The target is a peroxiredoxin family protein from Caldibacillus debilis, or possibly one domain of it, and the binder is a 117-residue nanobody.

Target sequence: MGKRAPDFQLPALSGGRIRLSDYRGKRVVLNFWASWCGPCRKEMPEMAEFYGKRRGGGVEILAVNMTFSERNRLAVEEFAREGGFIFPILLDEKEAAADLYRIITIPTTYFLNEEGIITGIRIGPLDKKILEDFGEGGK

Starting nanobody: QVQLQESGGGLVQPGGSLRLSCAASGFTFSLRNMRWYRQAPGEEREFVAFIFPIGGLANYADSVKGRFTISRDNGKNTLYLQMNSLKPEDTAVYFCVARIGPDVYSWGQGTQVTVSS

Here is the predicted structure of the unmutated complex.
Amino acid sequence: MGKRAPDFQLPALSGGRIRLSDYRGKRVVLNFWASWCGPCRKEMPEMAEFYGKRRGGGVEILAVNMTFSERNRLAVEEFAREGGFIFPILLDEKEAAADLYRIITIPTTYFLNEEGIITGIRIGPLDKKILEDFGEGGK
Amino acid sequence: QVQLQESGGGLVQPGGSLRLSCAASGFTFSLRNMRWYRQAPGEEREFVAFIFPIGGLANYADSVKGRFTISRDNGKNTLYLQMNSLKPEDTAVYFCVARIGPDVYSWGQGTQVTVSS
Repeated sequence: MGKRAPDFQLPALSGGRIRLSDYRGKRVVLNFWASWCGPCRKEMPEMAEFYGKRRGGGVEILAVNMTFSERNRLAVEEFAREGGFIFPILLDEKEAAADLYRIITIPTTYFLNEEGIITGIRIGPLDKKILEDFGEGGK
Repeated sequence: QVQLQESGGGLVQPGGSLRLSCAASGFTFSLRNMRWYRQAPGEEREFVAFIFPIGGLANYADSVKGRFTISRDNGKNTLYLQMNSLKPEDTAVYFCVARIGPDVYSWGQGTQVTVSS
């Protein structure tokens, strides 16, 4: 908390690679999840709604899939297709981001300001109020 | 010295139950993802179950879902596998596995589970 979020680069589900530090200048919701995680499944529609309303408004969602814990990539692809999610999904195939952020349970979400500084950590599912508070600068 | 020691295997009739335990030492058990794998004779090692350090969140191979439950007691540094509704196809040596570093996995010696009438 109050520290610069460690940088990383991961493959994206949509193709290519995404680097966290490329998102400087925007507030970031950095979410760690898995397709088999019940509470993660419950929060994803809320994240999608929040992102859709605020697209282009200086807030981004990066959803880091615990790919190393998945049965296969197809499980992740099916989940994403079923949910129609439009925010980037990153694939942590080698457990590197999970190690870097010391993820011990999911869902876990880090909130980053425009300078990449961690301003909040949520262990457990997100809800509409938490997301809107972050979108409004943490009233 | 990382050590993982499984116990609780044995012979059981189809439909029966067994509970496996894995005593862990030599690393910070409460911070590590833990796994069970199994290996039948002449086959490759097969993923069975995965559990995060806290929260009770676990994933399973399709072949064991609904029948097996992975759990852990971080106060006792012990991993468990409750196996219900056992089938002959579950016969294997069961291994407790910890990832202790990048590409570094520690495996127990295994415990034999045999399901036969």

The site on the target combines a largely hydrophobic patch (W36, M66, F68 and the loop from I103 to I106) with polar and charged residues, including S69, R71, K94, E95 and D99. Numbering runs sequentially along each chain and follows no antibody scheme. Every structure and every effect on binding described here comes from computation, not experiment. Each round tests a mutation in the parent sequence, meaning the best design so far.

The first mutation is F52M, in CDR2, where the phenylalanine lies against target W36, M66, I104 and I106. Computed binding goes up, and M52 enters the parent sequence. Methionine keeps those partners and adds target I103 and T105, while binder L57 also reaches T105. A flexible hydrophobic chain probably follows this uneven surface better than a rigid ring.

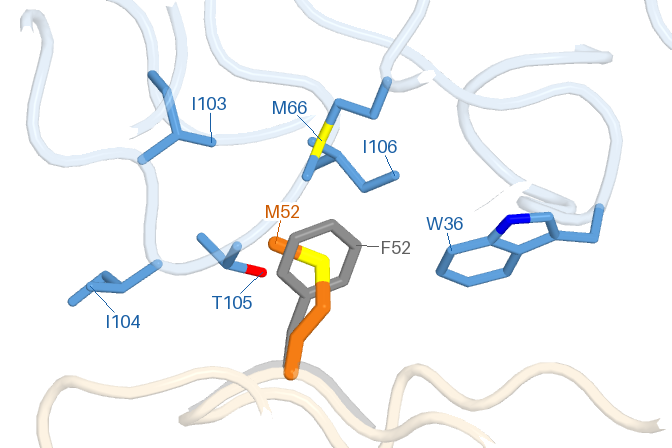
F52M beside target W36, M66 and I103 to I106, with the old side chain gray, the new one orange and target residues blue. Each close-up shows one of several predicted models, with close polar atoms joined by dashes; some don't hold up in repeat predictions, and the text doesn't count them.

Next comes N59Y. This CDR2 asparagine touches target W36 and hydrogen-bonds to the backbone of S69. The mutant ranks worse and is set aside. Tyrosine still meets W36, but now rests against R71 and bonds to that residue's backbone instead. The shorter side chain's link to S69 seems to be the more valuable one.

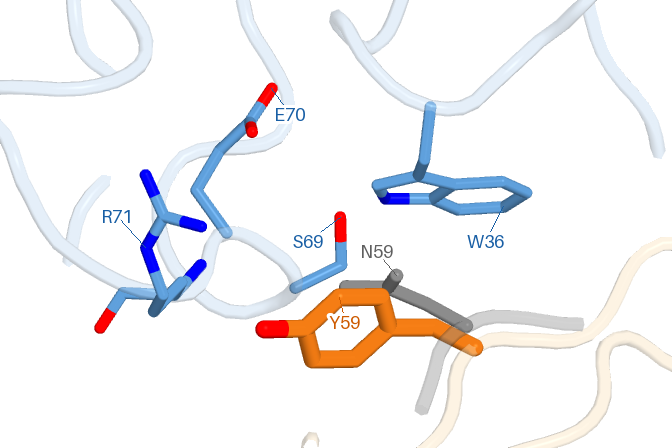
N59Y with target W36, S69, E70 and R71.

L57I alters a CDR2 leucine that contacts target W36, T105 and I106. It is predicted to be deleterious, so leucine stays. Isoleucine no longer reaches T105, and binder M52 loses W36, although binder I54 gains a backbone hydrogen bond to T105. Moving the branch closer to the backbone may disturb how these hydrophobic side chains fit together.

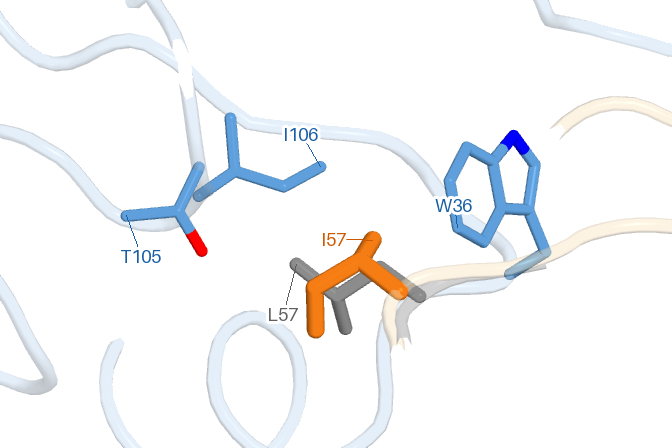
L57I with target W36, T105 and I106.

L57W replaces the same leucine with a large aromatic ring. This design also scores below the parent sequence. Tryptophan keeps the leucine's partners, adds target P39, and hydrogen-bonds to T105 and the backbone of I106. Binder I54 gains a backbone bond to T105 but stops nestling against it. The contacts do not clearly explain the decline, and they show that touching more of the target need not help.

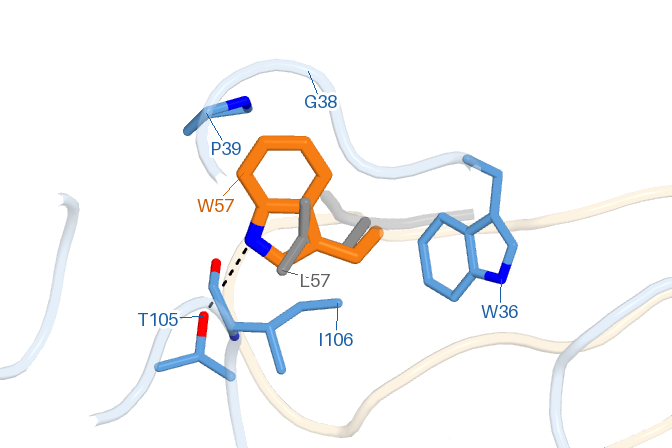
L57W with target W36, G38, P39, T105 and I106.

F50W enlarges a CDR2 ring that sits against target W36, F68 and S69. The mutant is predicted to bind far worse and is dropped. The modelling cannot place this nanobody reliably on the target, so there are no new contacts to interpret. One possibility is that the space suits phenylalanine but cannot hold tryptophan.

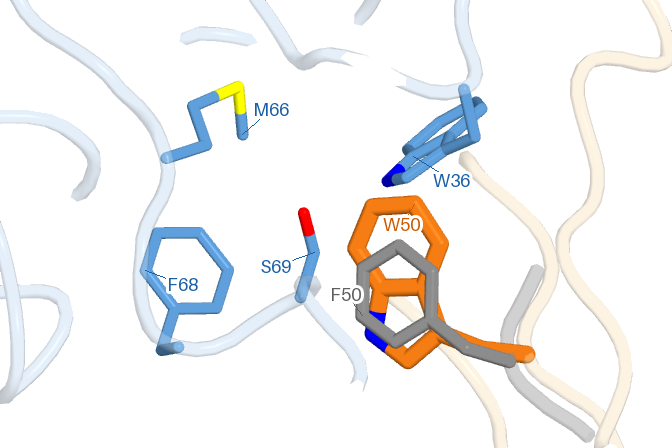
F50W with target W36, M66, F68 and S69.

The next round tests P53L, at a CDR2 proline that contacts target I104. Computed binding goes down, and proline remains. Leucine still touches I104, and binder D103 gains a salt bridge to target K94. However, binder I54 loses its packing against I104 and T105, and L57 loses I106. Proline's restricted backbone probably helps position its neighbors.

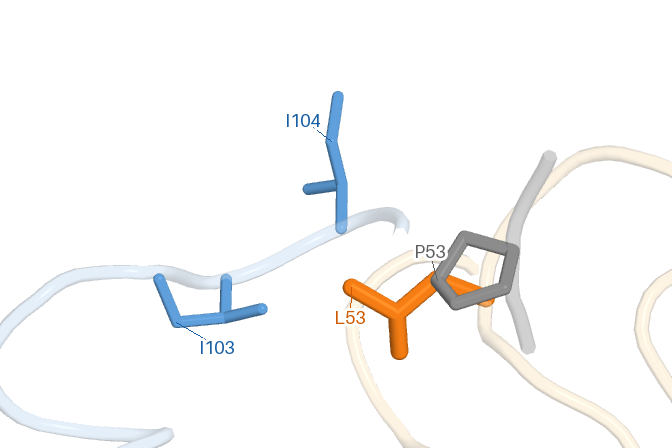
P53L with target I103 and I104.

F50V puts a small hydrophobic side chain in place of the ring that meets target W36, F68 and S69. It ranks worse than the parent sequence. Valine retains only S69, and although new contacts appear elsewhere, binder I54 and L57 each lose part of their hold on the target's hydrophobic loop. With both a larger and a smaller residue disfavored, phenylalanine appears well sized for this spot.

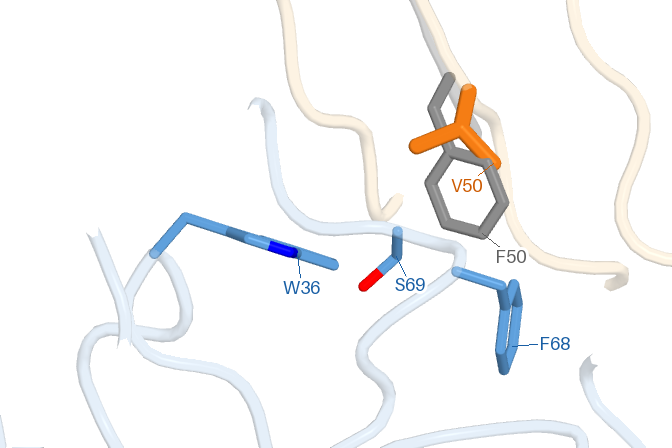
F50V with target W36, F68 and S69.

In CDR3, V104K changes a binder valine that has no lasting contact with the target. The mutation is predicted to be beneficial and joins M52 in the parent sequence. Lysine makes no lasting contact either, so the contacts leave the gain unexplained. An effect on loop shape or overall charge is conceivable.

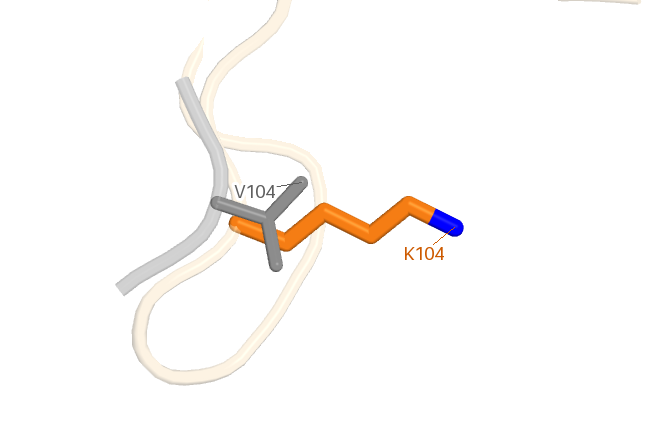
V104K, with no target residue near enough to be drawn.

R35Y replaces a CDR1 arginine that forms a salt bridge with target E95. Computed binding falls sharply, and arginine is kept. Tyrosine hydrogen-bonds to E95 and touches F68, but the charge pair is gone, as is the backbone-to-backbone hydrogen bond between binder I54 and target I104. A neutral hydrogen bond is probably a poor substitute for a positive charge beside this glutamate.

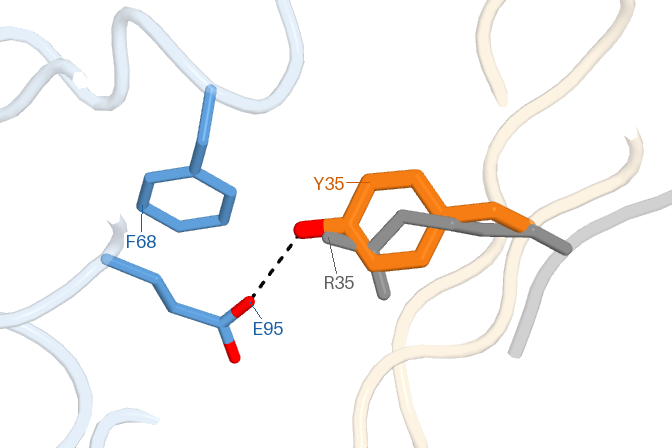
R35Y with target F68 and E95.

D103E lengthens an acidic CDR3 side chain that has no consistent partner on the target. The change is predicted to be neutral and is not carried forward. Glutamate does reach target K94 and forms a salt bridge. Such a pair may gain little once the costs of shedding water and immobilizing two flexible side chains are paid.

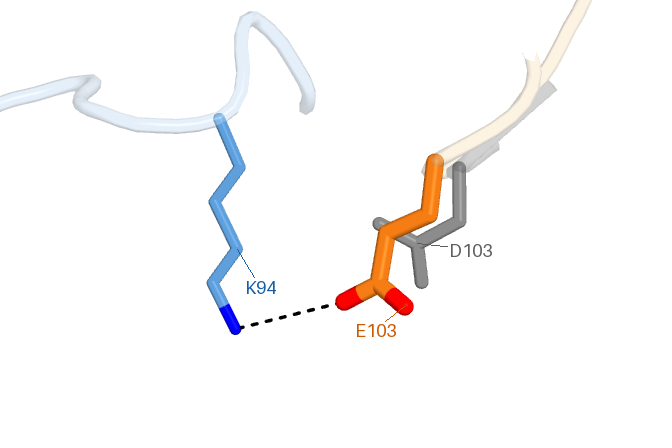
D103E with target K94.

A58W is made at a CDR2 alanine that only grazes target W36. The mutant scores below the parent sequence and is discarded. Despite its size, tryptophan has just the same marginal contact. It seems to add bulk without burying useful surface, though the contacts reveal no specific penalty.

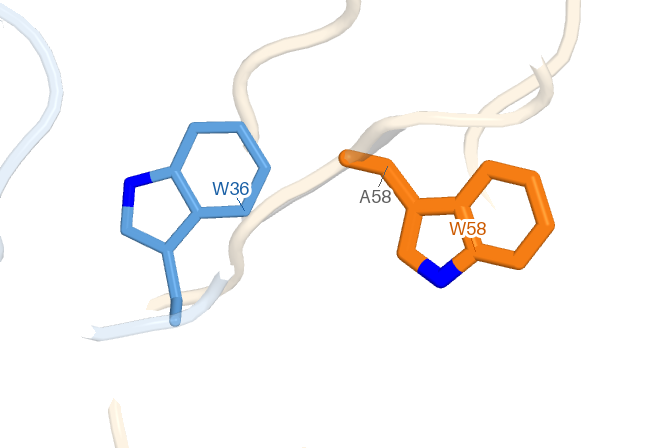
A58W with target W36.

In CDR1, L31P changes a leucine that just brushes target I104. This design is predicted to bind better, so the parent sequence now carries P31 along with M52 and K104. Proline's contact with I104 is equally faint and does not account for the improvement. It might instead steady CDR1 in a suitable shape.

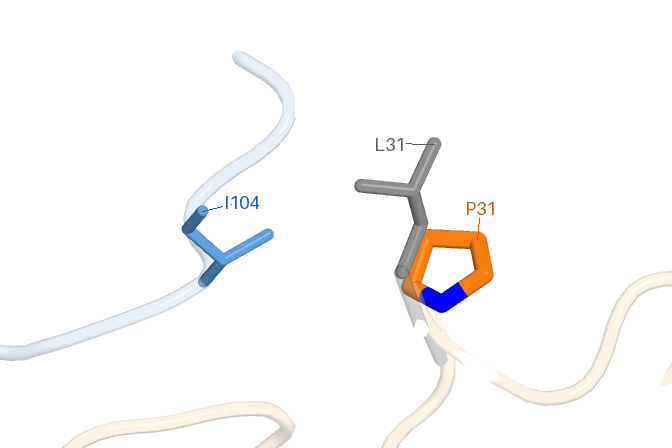
L31P with target I104.

I54G removes a CDR2 side chain that lies against target I104 and T105, at a residue whose backbone also hydrogen-bonds to the backbone of I104. Computed binding drops, and isoleucine stays. Glycine hardly reaches I104, and the backbone bond disappears even though glycine has the atoms to make it. The side chain probably both buries hydrophobic surface and holds the backbone in register.

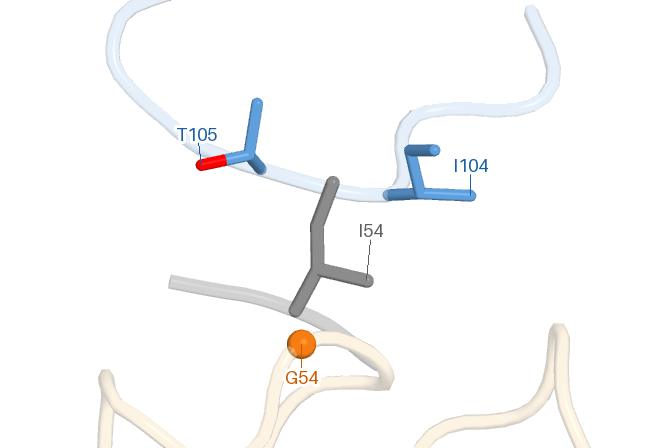
I54G with target I104 and T105.

P53K introduces a positive charge at the proline that rests on target I104. It ranks far worse and is not kept. Lysine only skims target D99, I103 and I104, forming no salt bridge. Binder M52 and L57 both lose I106, and I54 loses its backbone bond to I104. As with leucine, removing proline seems to unsettle CDR2, and a charge beside hydrophobic residues may add to the cost.

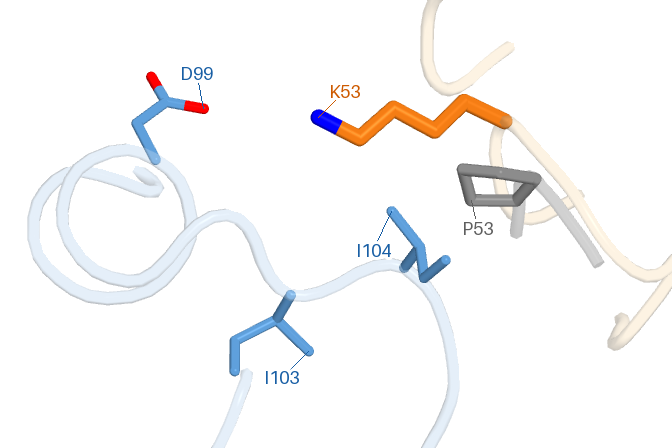
P53K with target D99, I103 and I104.

G55A adds a methyl group to a CDR2 glycine in light contact with target T105. The mutant is predicted to bind worse, so glycine is retained. Alanine has no persistent target contact, the backbone bond from binder I54 to target I104 is lost, and L57 parts from I106. The loop may need a backbone conformation here that glycine adopts more easily.

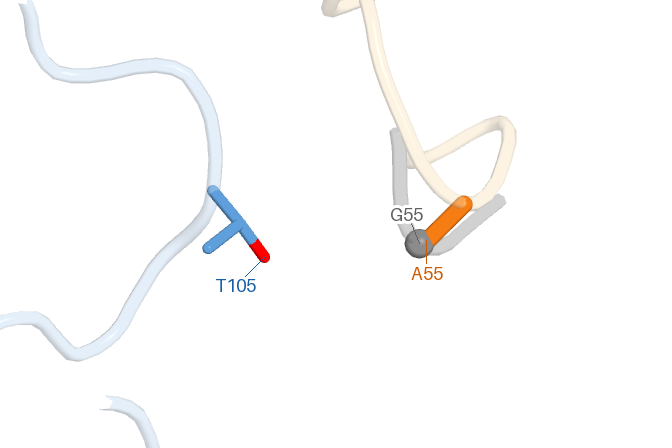
G55A with target T105.

The best design overall carries L31P, F52M and V104K. It ranks far better than the starting nanobody, and its predicted interface is of moderate confidence.

Final nanobody: QVQLQESGGGLVQPGGSLRLSCAASGFTFSPRNMRWYRQAPGEEREFVAFIMPIGGLANYADSVKGRFTISRDNGKNTLYLQMNSLKPEDTAVYFCVARIGPDKYSWGQGTQVTVSS

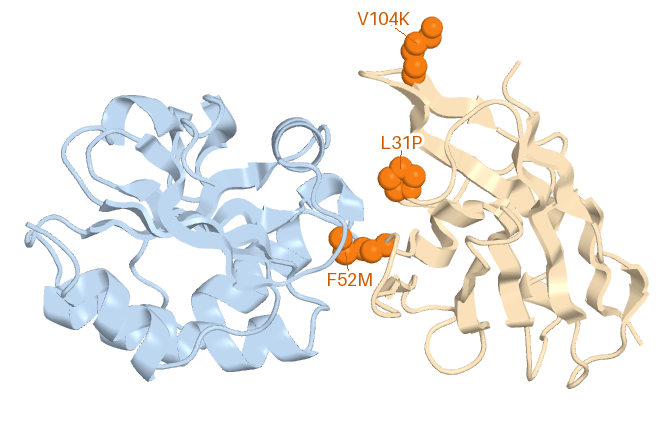
The whole final complex, with the target pale blue, the binder pale orange and the side chains that differ from the start shown as orange spheres.

Against this target, the predictions favor a closely fitted hydrophobic CDR2. That means phenylalanine at binder position 50 against target W36, F68 and S69, flexible methionine at 52 between W36, M66 and the I104 to I106 loop, and leucine at 57 against W36, T105 and I106. Binder P53, I54 and G55 appear to shape the stretch that meets target I104, with I54 supplying both packing and a backbone hydrogen bond.

Around this core, the predictions favor a positive charge at binder position 35 for target E95, and asparagine at 59 for the backbone of target S69. The modelled interface also pairs binder N33 with target E95, binder D62 with target R71, and binder R99 with target D99, though no round tests these directly. Proline at binder position 31 and lysine at 104 are favored despite little or no contact.

The changes to avoid are bulky aromatics at binder positions 57 to 59, a larger or smaller residue at 50, loss of the charge at 35, and substitutions at 53 to 55. An added hydrogen bond or salt bridge is no guarantee of better computed binding, especially when existing contacts are lost along the way.